Client: The target is an aspartate kinase from Nocardioidaceae, with this sequence: MTEQPEQTEQTEQTEQTEQTEQTEQTEQTEQTEQTEQTEQTEQGGYSLSRYPETLAVVRLAAGAEIPLWAESSSVFSITATATETSLVCAGRSVPKKARHHKPLTAFCVDGELDLTAVGILAGLLTPLAEAEIPVFTLSTFDTDWILVPTGMADRAEEAWRRSGHTVAPAVPV

The starting design is a 69-residue minibinder: GPYPGGLSKEEYFALAKRYVMLDRAYSRAYRSGALNPEVNAIFEAKYDELPDFIEEQPEAVRRFVKENQ

Folding the sequences together gives this model.
Amino acid sequence: MTEQPEQTEQTEQTEQTEQTEQTEQTEQTEQTEQTEQTEQTEQGGYSLSRYPETLAVVRLAAGAEIPLWAESSSVFSITATATETSLVCAGRSVPKKARHHKPLTAFCVDGELDLTAVGILAGLLTPLAEAEIPVFTLSTFDTDWILVPTGMADRAEEAWRRSGHTVAPAVPV
Amino acid sequence: GPYPGGLSKEEYFALAKRYVMLDRAYSRAYRSGALNPEVNAIFEAKYDELPDFIEEQPEAVRRFVKENQ
Repeated sequence: MTEQPEQTEQTEQTEQTEQTEQTEQTEQTEQTEQTEQTEQTEQGGYSLSRYPETLAVVRLAAGAEIPLWAESSSVFSITATATETSLVCAGRSVPKKARHHKPLTAFCVDGELDLTAVGILAGLLTPLAEAEIPVFTLSTFDTDWILVPTGMADRAEEAWRRSGHTVAPAVPV
Repeated sequence: GPYPGGLSKEEYFALAKRYVMLDRAYSRAYRSGALNPEVNAIFEAKYDELPDFIEEQPEAVRRFVKENQ
């Protein structure tokens, strides 16, 4: 779920986690972490953009060509595996008989994410899991995208804001 | 008839024209920044009213309208 890339901290800081496996903890090695959830604002306050278009995730057979109806949208993605071709595309153009999940609303993490940062997706996905919001994720060279059922998009925003993140409407390109 | 869905040319053209006009309006809303989630939901409902045989071949539909108008 939510990743709060974590680089770090403290504990920490910070931190995570982990922090200490090479990094910390404090108390006993076993568990315990008790670190601070309230300190996420220093490391985990990411900004997300919410796109107004809705998307679909479509299942195609392994080796399938991309259908002529697959239209680009705020994100367009093709993942070919040995067992399926998975397509993310504009929801508006998917035929009703196609095997798909829609409508999904896309959120993109703003900016370009450092590949050495850790915990970004974990920090963003954990609040959604706690709110029982299912997700479909994808990562690009620059950033991560998180798609949720459109009927739960407002709840996703609320869960992220409670965790210290900000969400704003995307600027059209 | 001889057109997809068993339609006459006139019936098929009416659906094809609805799709093309809807798609133009959607693109304009998107590029002008007017497309927000509520406006998008209105467009999605209109796309969902169209039959699959229109949506399956969008370039052929756009070409048909251009050539018959």

What is the site like?

Consultant: It is mostly loops and rich in basic side chains. The structures and outcomes here are all predictions from modeled target-binder complexes, not measurements. Binder helices 1 and 2 lie against target P52, E53, T54 and R92. The stretch from the end of helix 2 through helix 3 meets target P95, K96, K97 and K102, while helix 4 reaches target L68, W69 and E71. Each design is compared with the baseline, the best binder so far.

Client: What do the replacements S27->K and E55->I do together?

Consultant: Computed binding goes up sharply, and this becomes the baseline. In helix 3, binder E55 forms a salt bridge with target K96, whereas I55 rests against target S93. In helix 1, binder S27 has no stable contact, and K27 only grazes target E71 and R92. Nonpolar packing at 55 may help, but neither replacement can be credited separately.

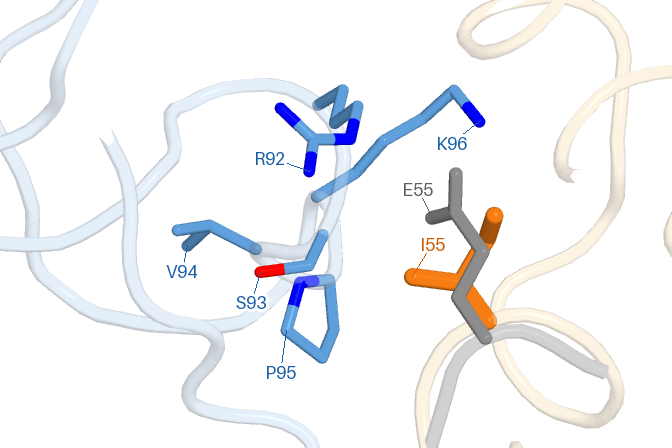
E55->I beside target S93, P95 and K96, with the old side chain gray, the new one orange and target residues blue. Dashes in these pictures mark polar contacts in a single prediction; a bond that most other predictions lack is treated as absent in the text.

Client: How about E44->Y in helix 2?

Consultant: It sends computed binding far down. Binder E44 hydrogen-bonds to target T54 and lies against target R92. With tyrosine, the binder cannot be placed reliably, so its new contacts are unknown. The ring may be too bulky for this polar spot.

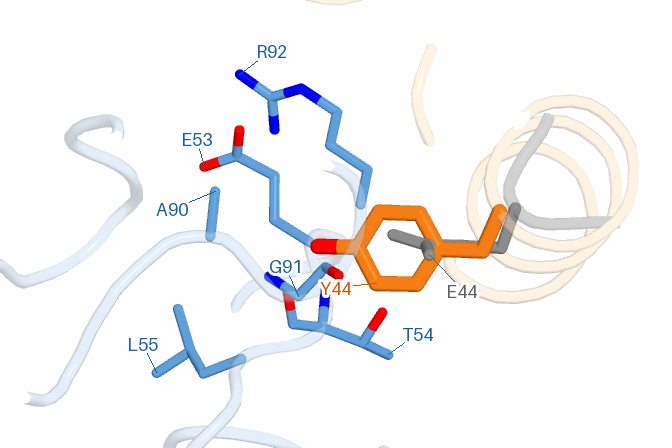
E44->Y, laid onto the baseline pose, near target T54, G91 and R92.

Client: And I42->E, in the same helix?

Consultant: Computed binding goes up by a large margin, so E42 joins the baseline. Neither side chain keeps a contact with the target, although binder E44 gains a hydrogen bond to the backbone of target R92. Glutamate may suit an exposed position or complement the basic site from a distance, but the contacts hardly explain so large a gain.

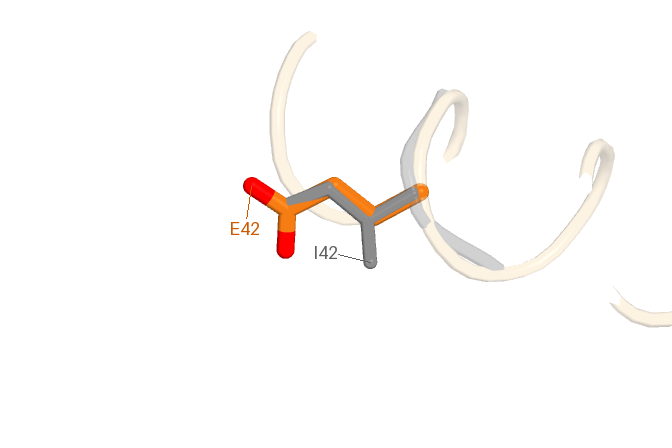
I42->E, with no target residue close enough to draw.

Client: What happens with D52->H in helix 3?

Consultant: Computed binding goes down. Binder D52 nestles against target P95 and K96 and hydrogen-bonds to the backbone of target K96 and K97. Histidine holds none of these contacts. A small carboxylate is a good acceptor for backbone NH groups, and the ring probably cannot reproduce that geometry.

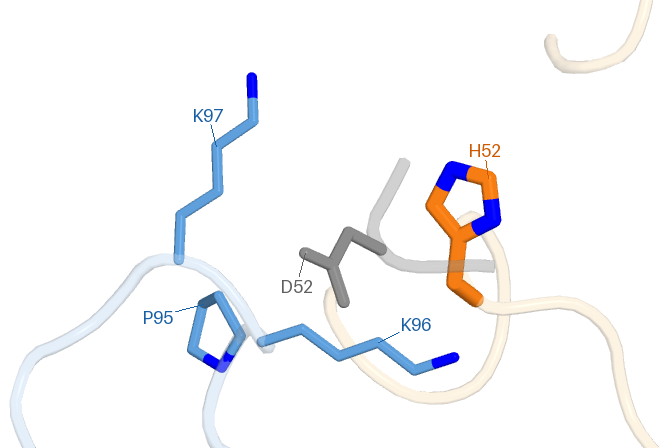
D52->H beside target P95, K96 and K97.

Client: Suppose Y26->Q is paired with D52->L?

Consultant: Computed binding goes down steeply. Binder Y26, in helix 1, lies against target R92, while Q26 hydrogen-bonds to it. Binder L52 touches target K96, but its side chain cannot make aspartate's hydrogen bonds, and the whole binder shifts. This design alone cannot divide the loss between the replacements.

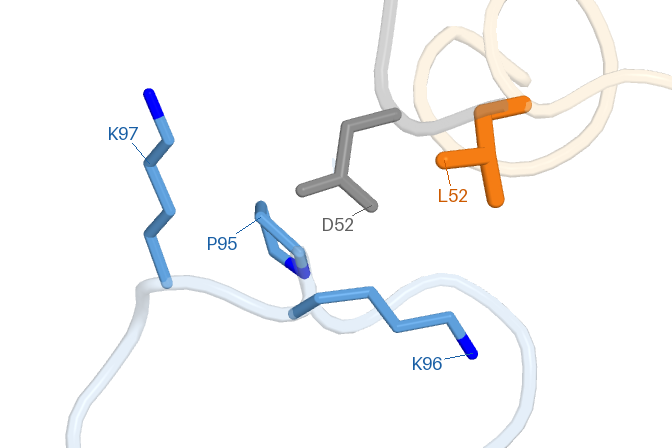
D52->L from the paired design, with target P95, K96 and K97.

Client: What about D52->E?

Consultant: That takes computed binding down. Binder E52 stays against target K96 and forms a salt bridge with it, but loses the backbone hydrogen bonds and the contact with target P95. The charge is unchanged, so the extra methylene probably puts the carboxylate out of position.

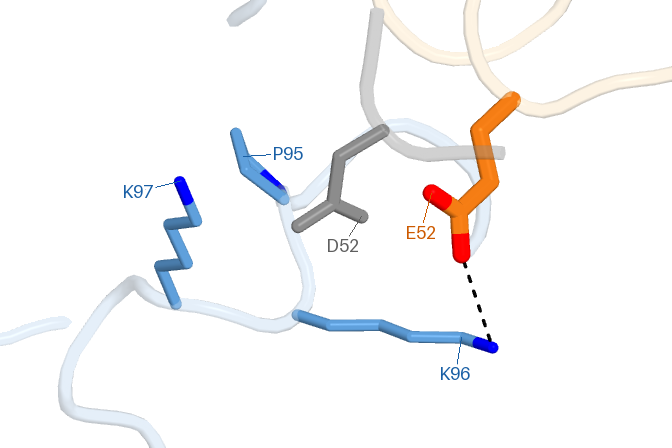
D52->E next to target P95, K96 and K97.

Client: And D52->L by itself?

Consultant: Computed binding goes down here too. Leucine leans on target P95 and K97, but that packing apparently cannot replace the hydrogen bonds to the loop's backbone. The drop is smaller than with Y26->Q included, which suggests that losing the tyrosine adds a cost in that pair.

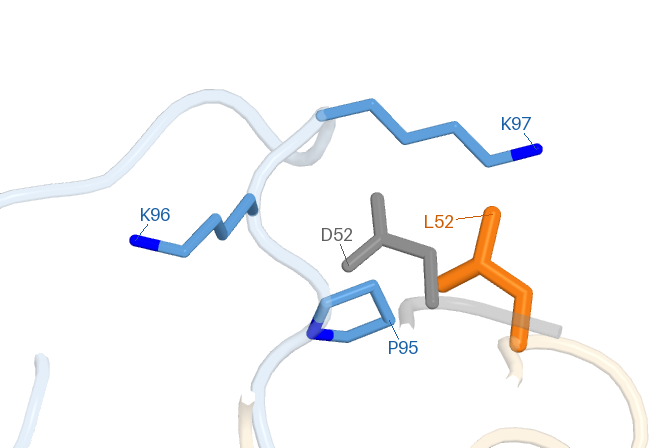
D52->L alone, with target P95, K96 and K97.

Client: How does L35->F fare, in the loop after helix 1?

Consultant: Computed binding stays about level, and the baseline keeps leucine. Binder L35 touches target P52 and E53, while F35 retains only the proline. Binder Y26 and Y30 gain hydrogen bonds to target R92 and E53, respectively, without a net benefit. Either hydrophobic side chain seems able to cover the proline.

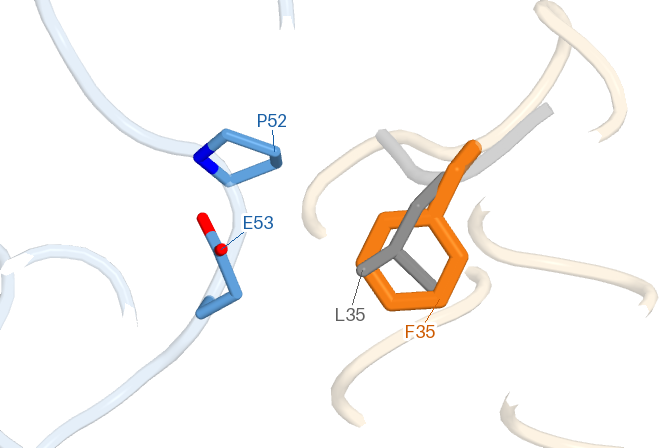
L35->F beside target P52 and E53.

Client: What comes of D52->E with I55->V?

Consultant: The pair brings computed binding down. Binder E52 again trades the backbone hydrogen bonds for a salt bridge with target K96. Binder I55 sits against target S93 and P95, whereas the smaller V55 instead hydrogen-bonds to that serine through its backbone. D52->E alone also loses ground, so valine's effect is unclear.

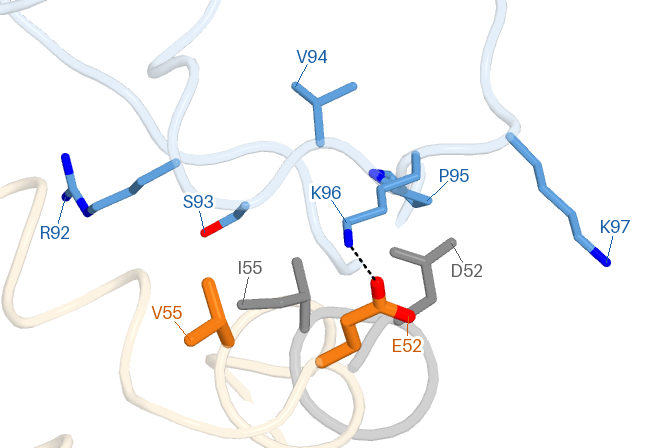
D52->E and I55->V along target R92 through K97.

Client: What does M21->E do in helix 1?

Consultant: Computed binding goes up, making this the new baseline. Neither residue has a lasting target contact. Elsewhere, binder Y30 moves from target E53 to target S73 and S74, while binder P37 and N40 lose some packing. As at position 42, added negative charge may suit the basic site, though no direct contact explains the gain.

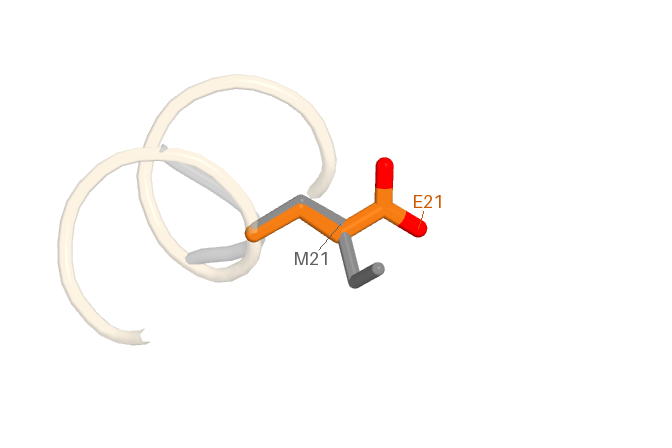
M21->E, with the old binder laid onto the new pose and no target residue close enough to draw.

Client: And G33->M, in the loop after that helix?

Consultant: With methionine, computed binding goes down. Binder G33 only brushes target P172, and M33 settles against it, while binder Y30 loses target S74. Glycine allows backbone angles that other residues resist, so the added contact may come at the price of loop strain.

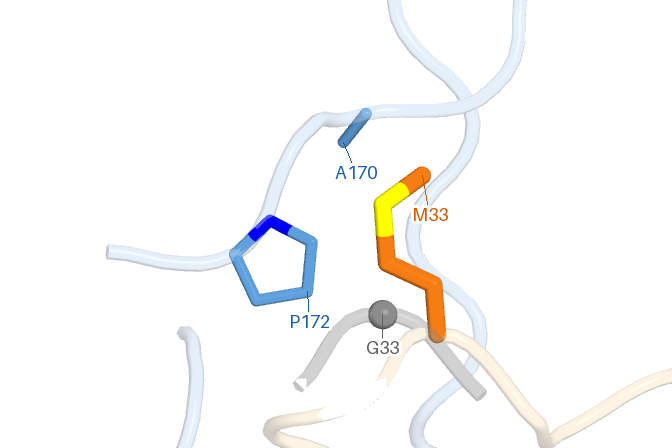
G33->M near target A170 and P172.

Client: How about E44->D together with L50->M?

Consultant: There is little change in computed binding, so neither is kept. Binder E44 rests on target T54 in this baseline; D44 hydrogen-bonds to it, while binder N40 loses its own bond to that threonine. In the loop after helix 2, binder L50 and M50 both bond to target K96 through their backbone, which may explain the tolerance there.

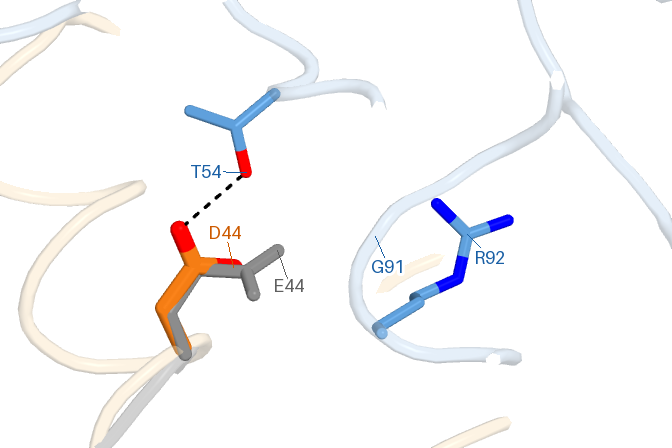
E44->D beside target T54, G91 and R92.

Client: What about R31->L in helix 1?

Consultant: Computed binding holds roughly steady, and arginine stays. Both side chains merely skim target P172, so this position seems to contribute little to the interface.

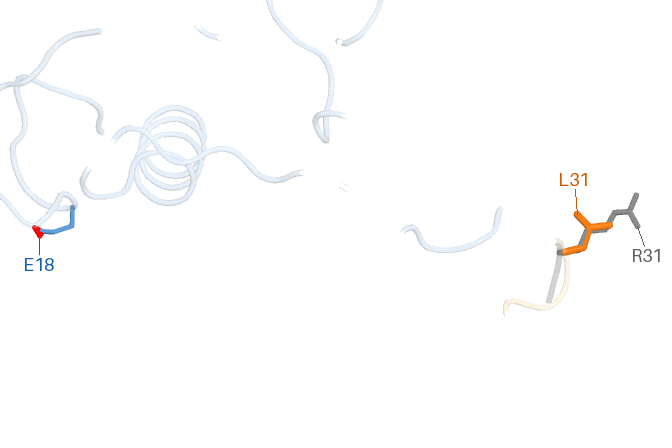
R31->L with target E18.

Client: And D48->Q, at the end of helix 2?

Consultant: It leaves computed binding about the same, and the baseline stands. Glutamine gives up the salt bridge with target K102 but keeps the hydrogen bond from its backbone to target K96. Binder D52 gains a salt bridge with target K96, which might offset the loss.

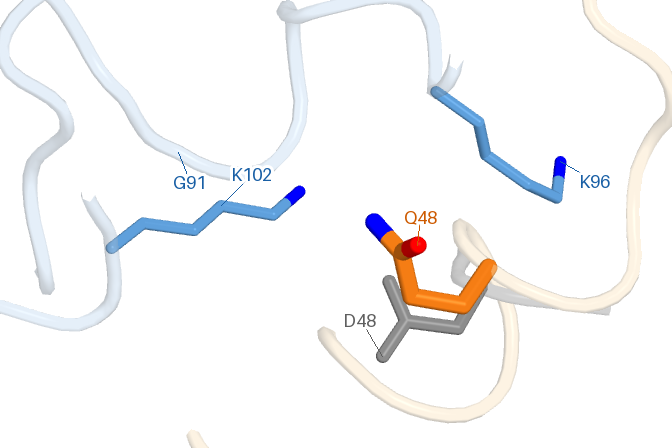
D48->Q near target G91, K96 and K102.

Client: What follows from Y30->K in helix 1?

Consultant: Computed binding goes down. Binder Y30 spreads across target P52, S73 and S74, whereas lysine lies against target E53 and forms a salt bridge. An exposed charge pair competes with water, and is probably worth less here than the ring's broad packing.

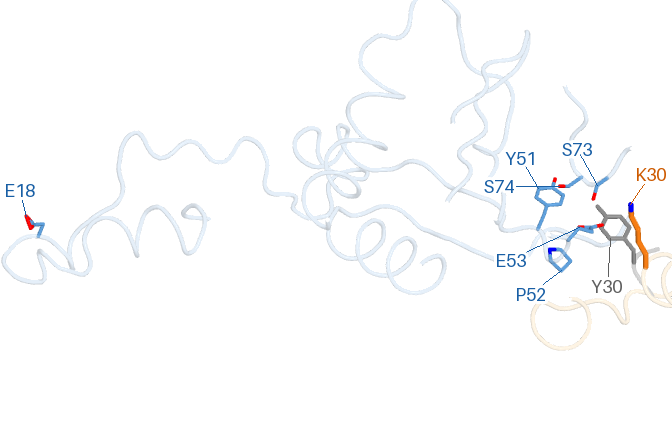
Y30->K among target P52, E53, S73 and S74.

Client: How does D48->I compare with the baseline?

Consultant: Computed binding is essentially unchanged, so aspartate remains. Isoleucine also keeps the backbone bond to target K96 and drops the salt bridge with target K102. With both a polar and a nonpolar replacement tolerated, that bridge looks dispensable.

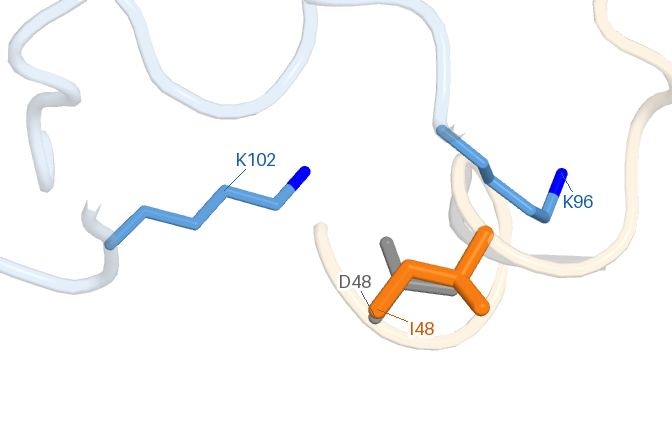
D48->I beside target K96 and K102.

Client: What about E59->D in helix 4?

Consultant: Computed binding hardly moves, and the replacement is not kept. Neither acid holds a target contact, and shortening the side chain preserves its charge.

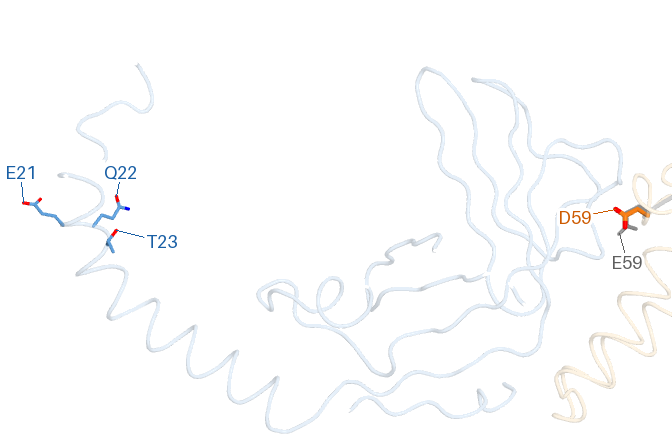
E59->D with target E21, Q22 and T23.

Client: And E44->M?

Consultant: That moves computed binding down. Methionine lies against target R92 instead of target T54. Binder Y30 also leaves target S73 and S74, and binder I55 loses target P95. Since tyrosine also loses ground and aspartate is tolerated in its paired design, position 44 seems to prefer an acid that can meet the threonine.

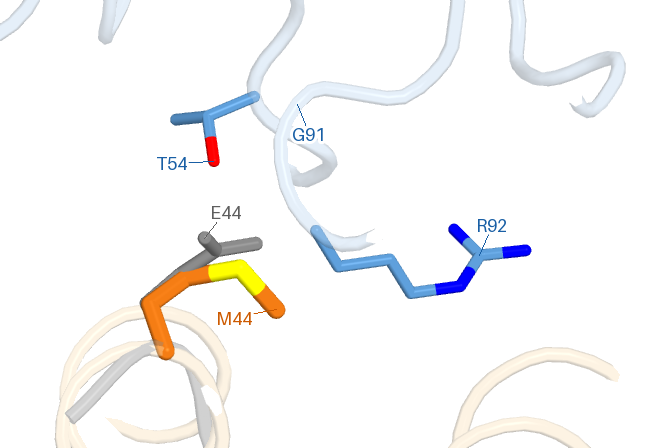
E44->M near target T54, G91 and R92.

Client: Which design ranks highest overall?

Consultant: The one carrying S27->K, E55->I, I42->E and M21->E. Its computed binding is far above the start's, and its interface is predicted with confidence. Its sequence is: GPYPGGLSKEEYFALAKRYVELDRAYKRAYRSGALNPEVNAEFEAKYDELPDFIIEQPEAVRRFVKENQ

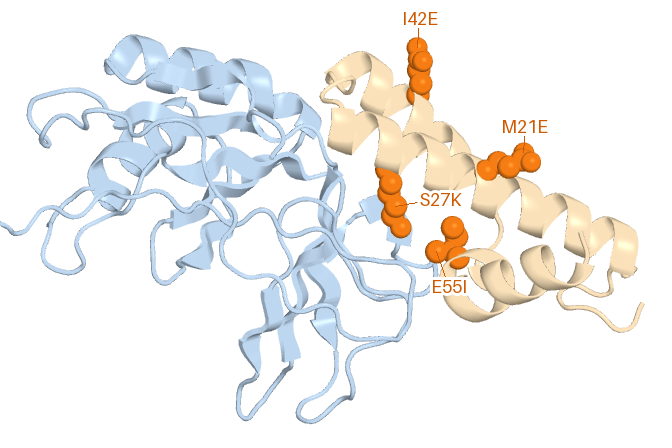
The whole final complex, with the target pale blue, the binder pale orange and side chains that differ from the start as orange spheres.

Client: So what does this target want from a binder?

Consultant: The predictions most clearly favor aspartate at binder position 52, short enough to hydrogen-bond to the backbone of target K96 and K97. They also favor an acid at 44 beside target T54, tyrosine at 30 across target P52, S73 and S74, and probably tyrosine at 26 against target R92. Isoleucine at 55, against target S93 and P95, and lysine at 27, which forms a salt bridge with target E71 in the final model, are supported only as a pair. Away from the contacts, glutamate is favored at 21 and 42.

Binder positions 31, 35, 48, 50 and 59 tolerate the replacements tried. The predictions argue against longer or bulkier side chains at 52, large uncharged ones at 44, and methionine in place of the loop glycine at 33. They also discourage giving up the backbone hydrogen bonds at 52 or the aromatic packing at 30 for a salt bridge.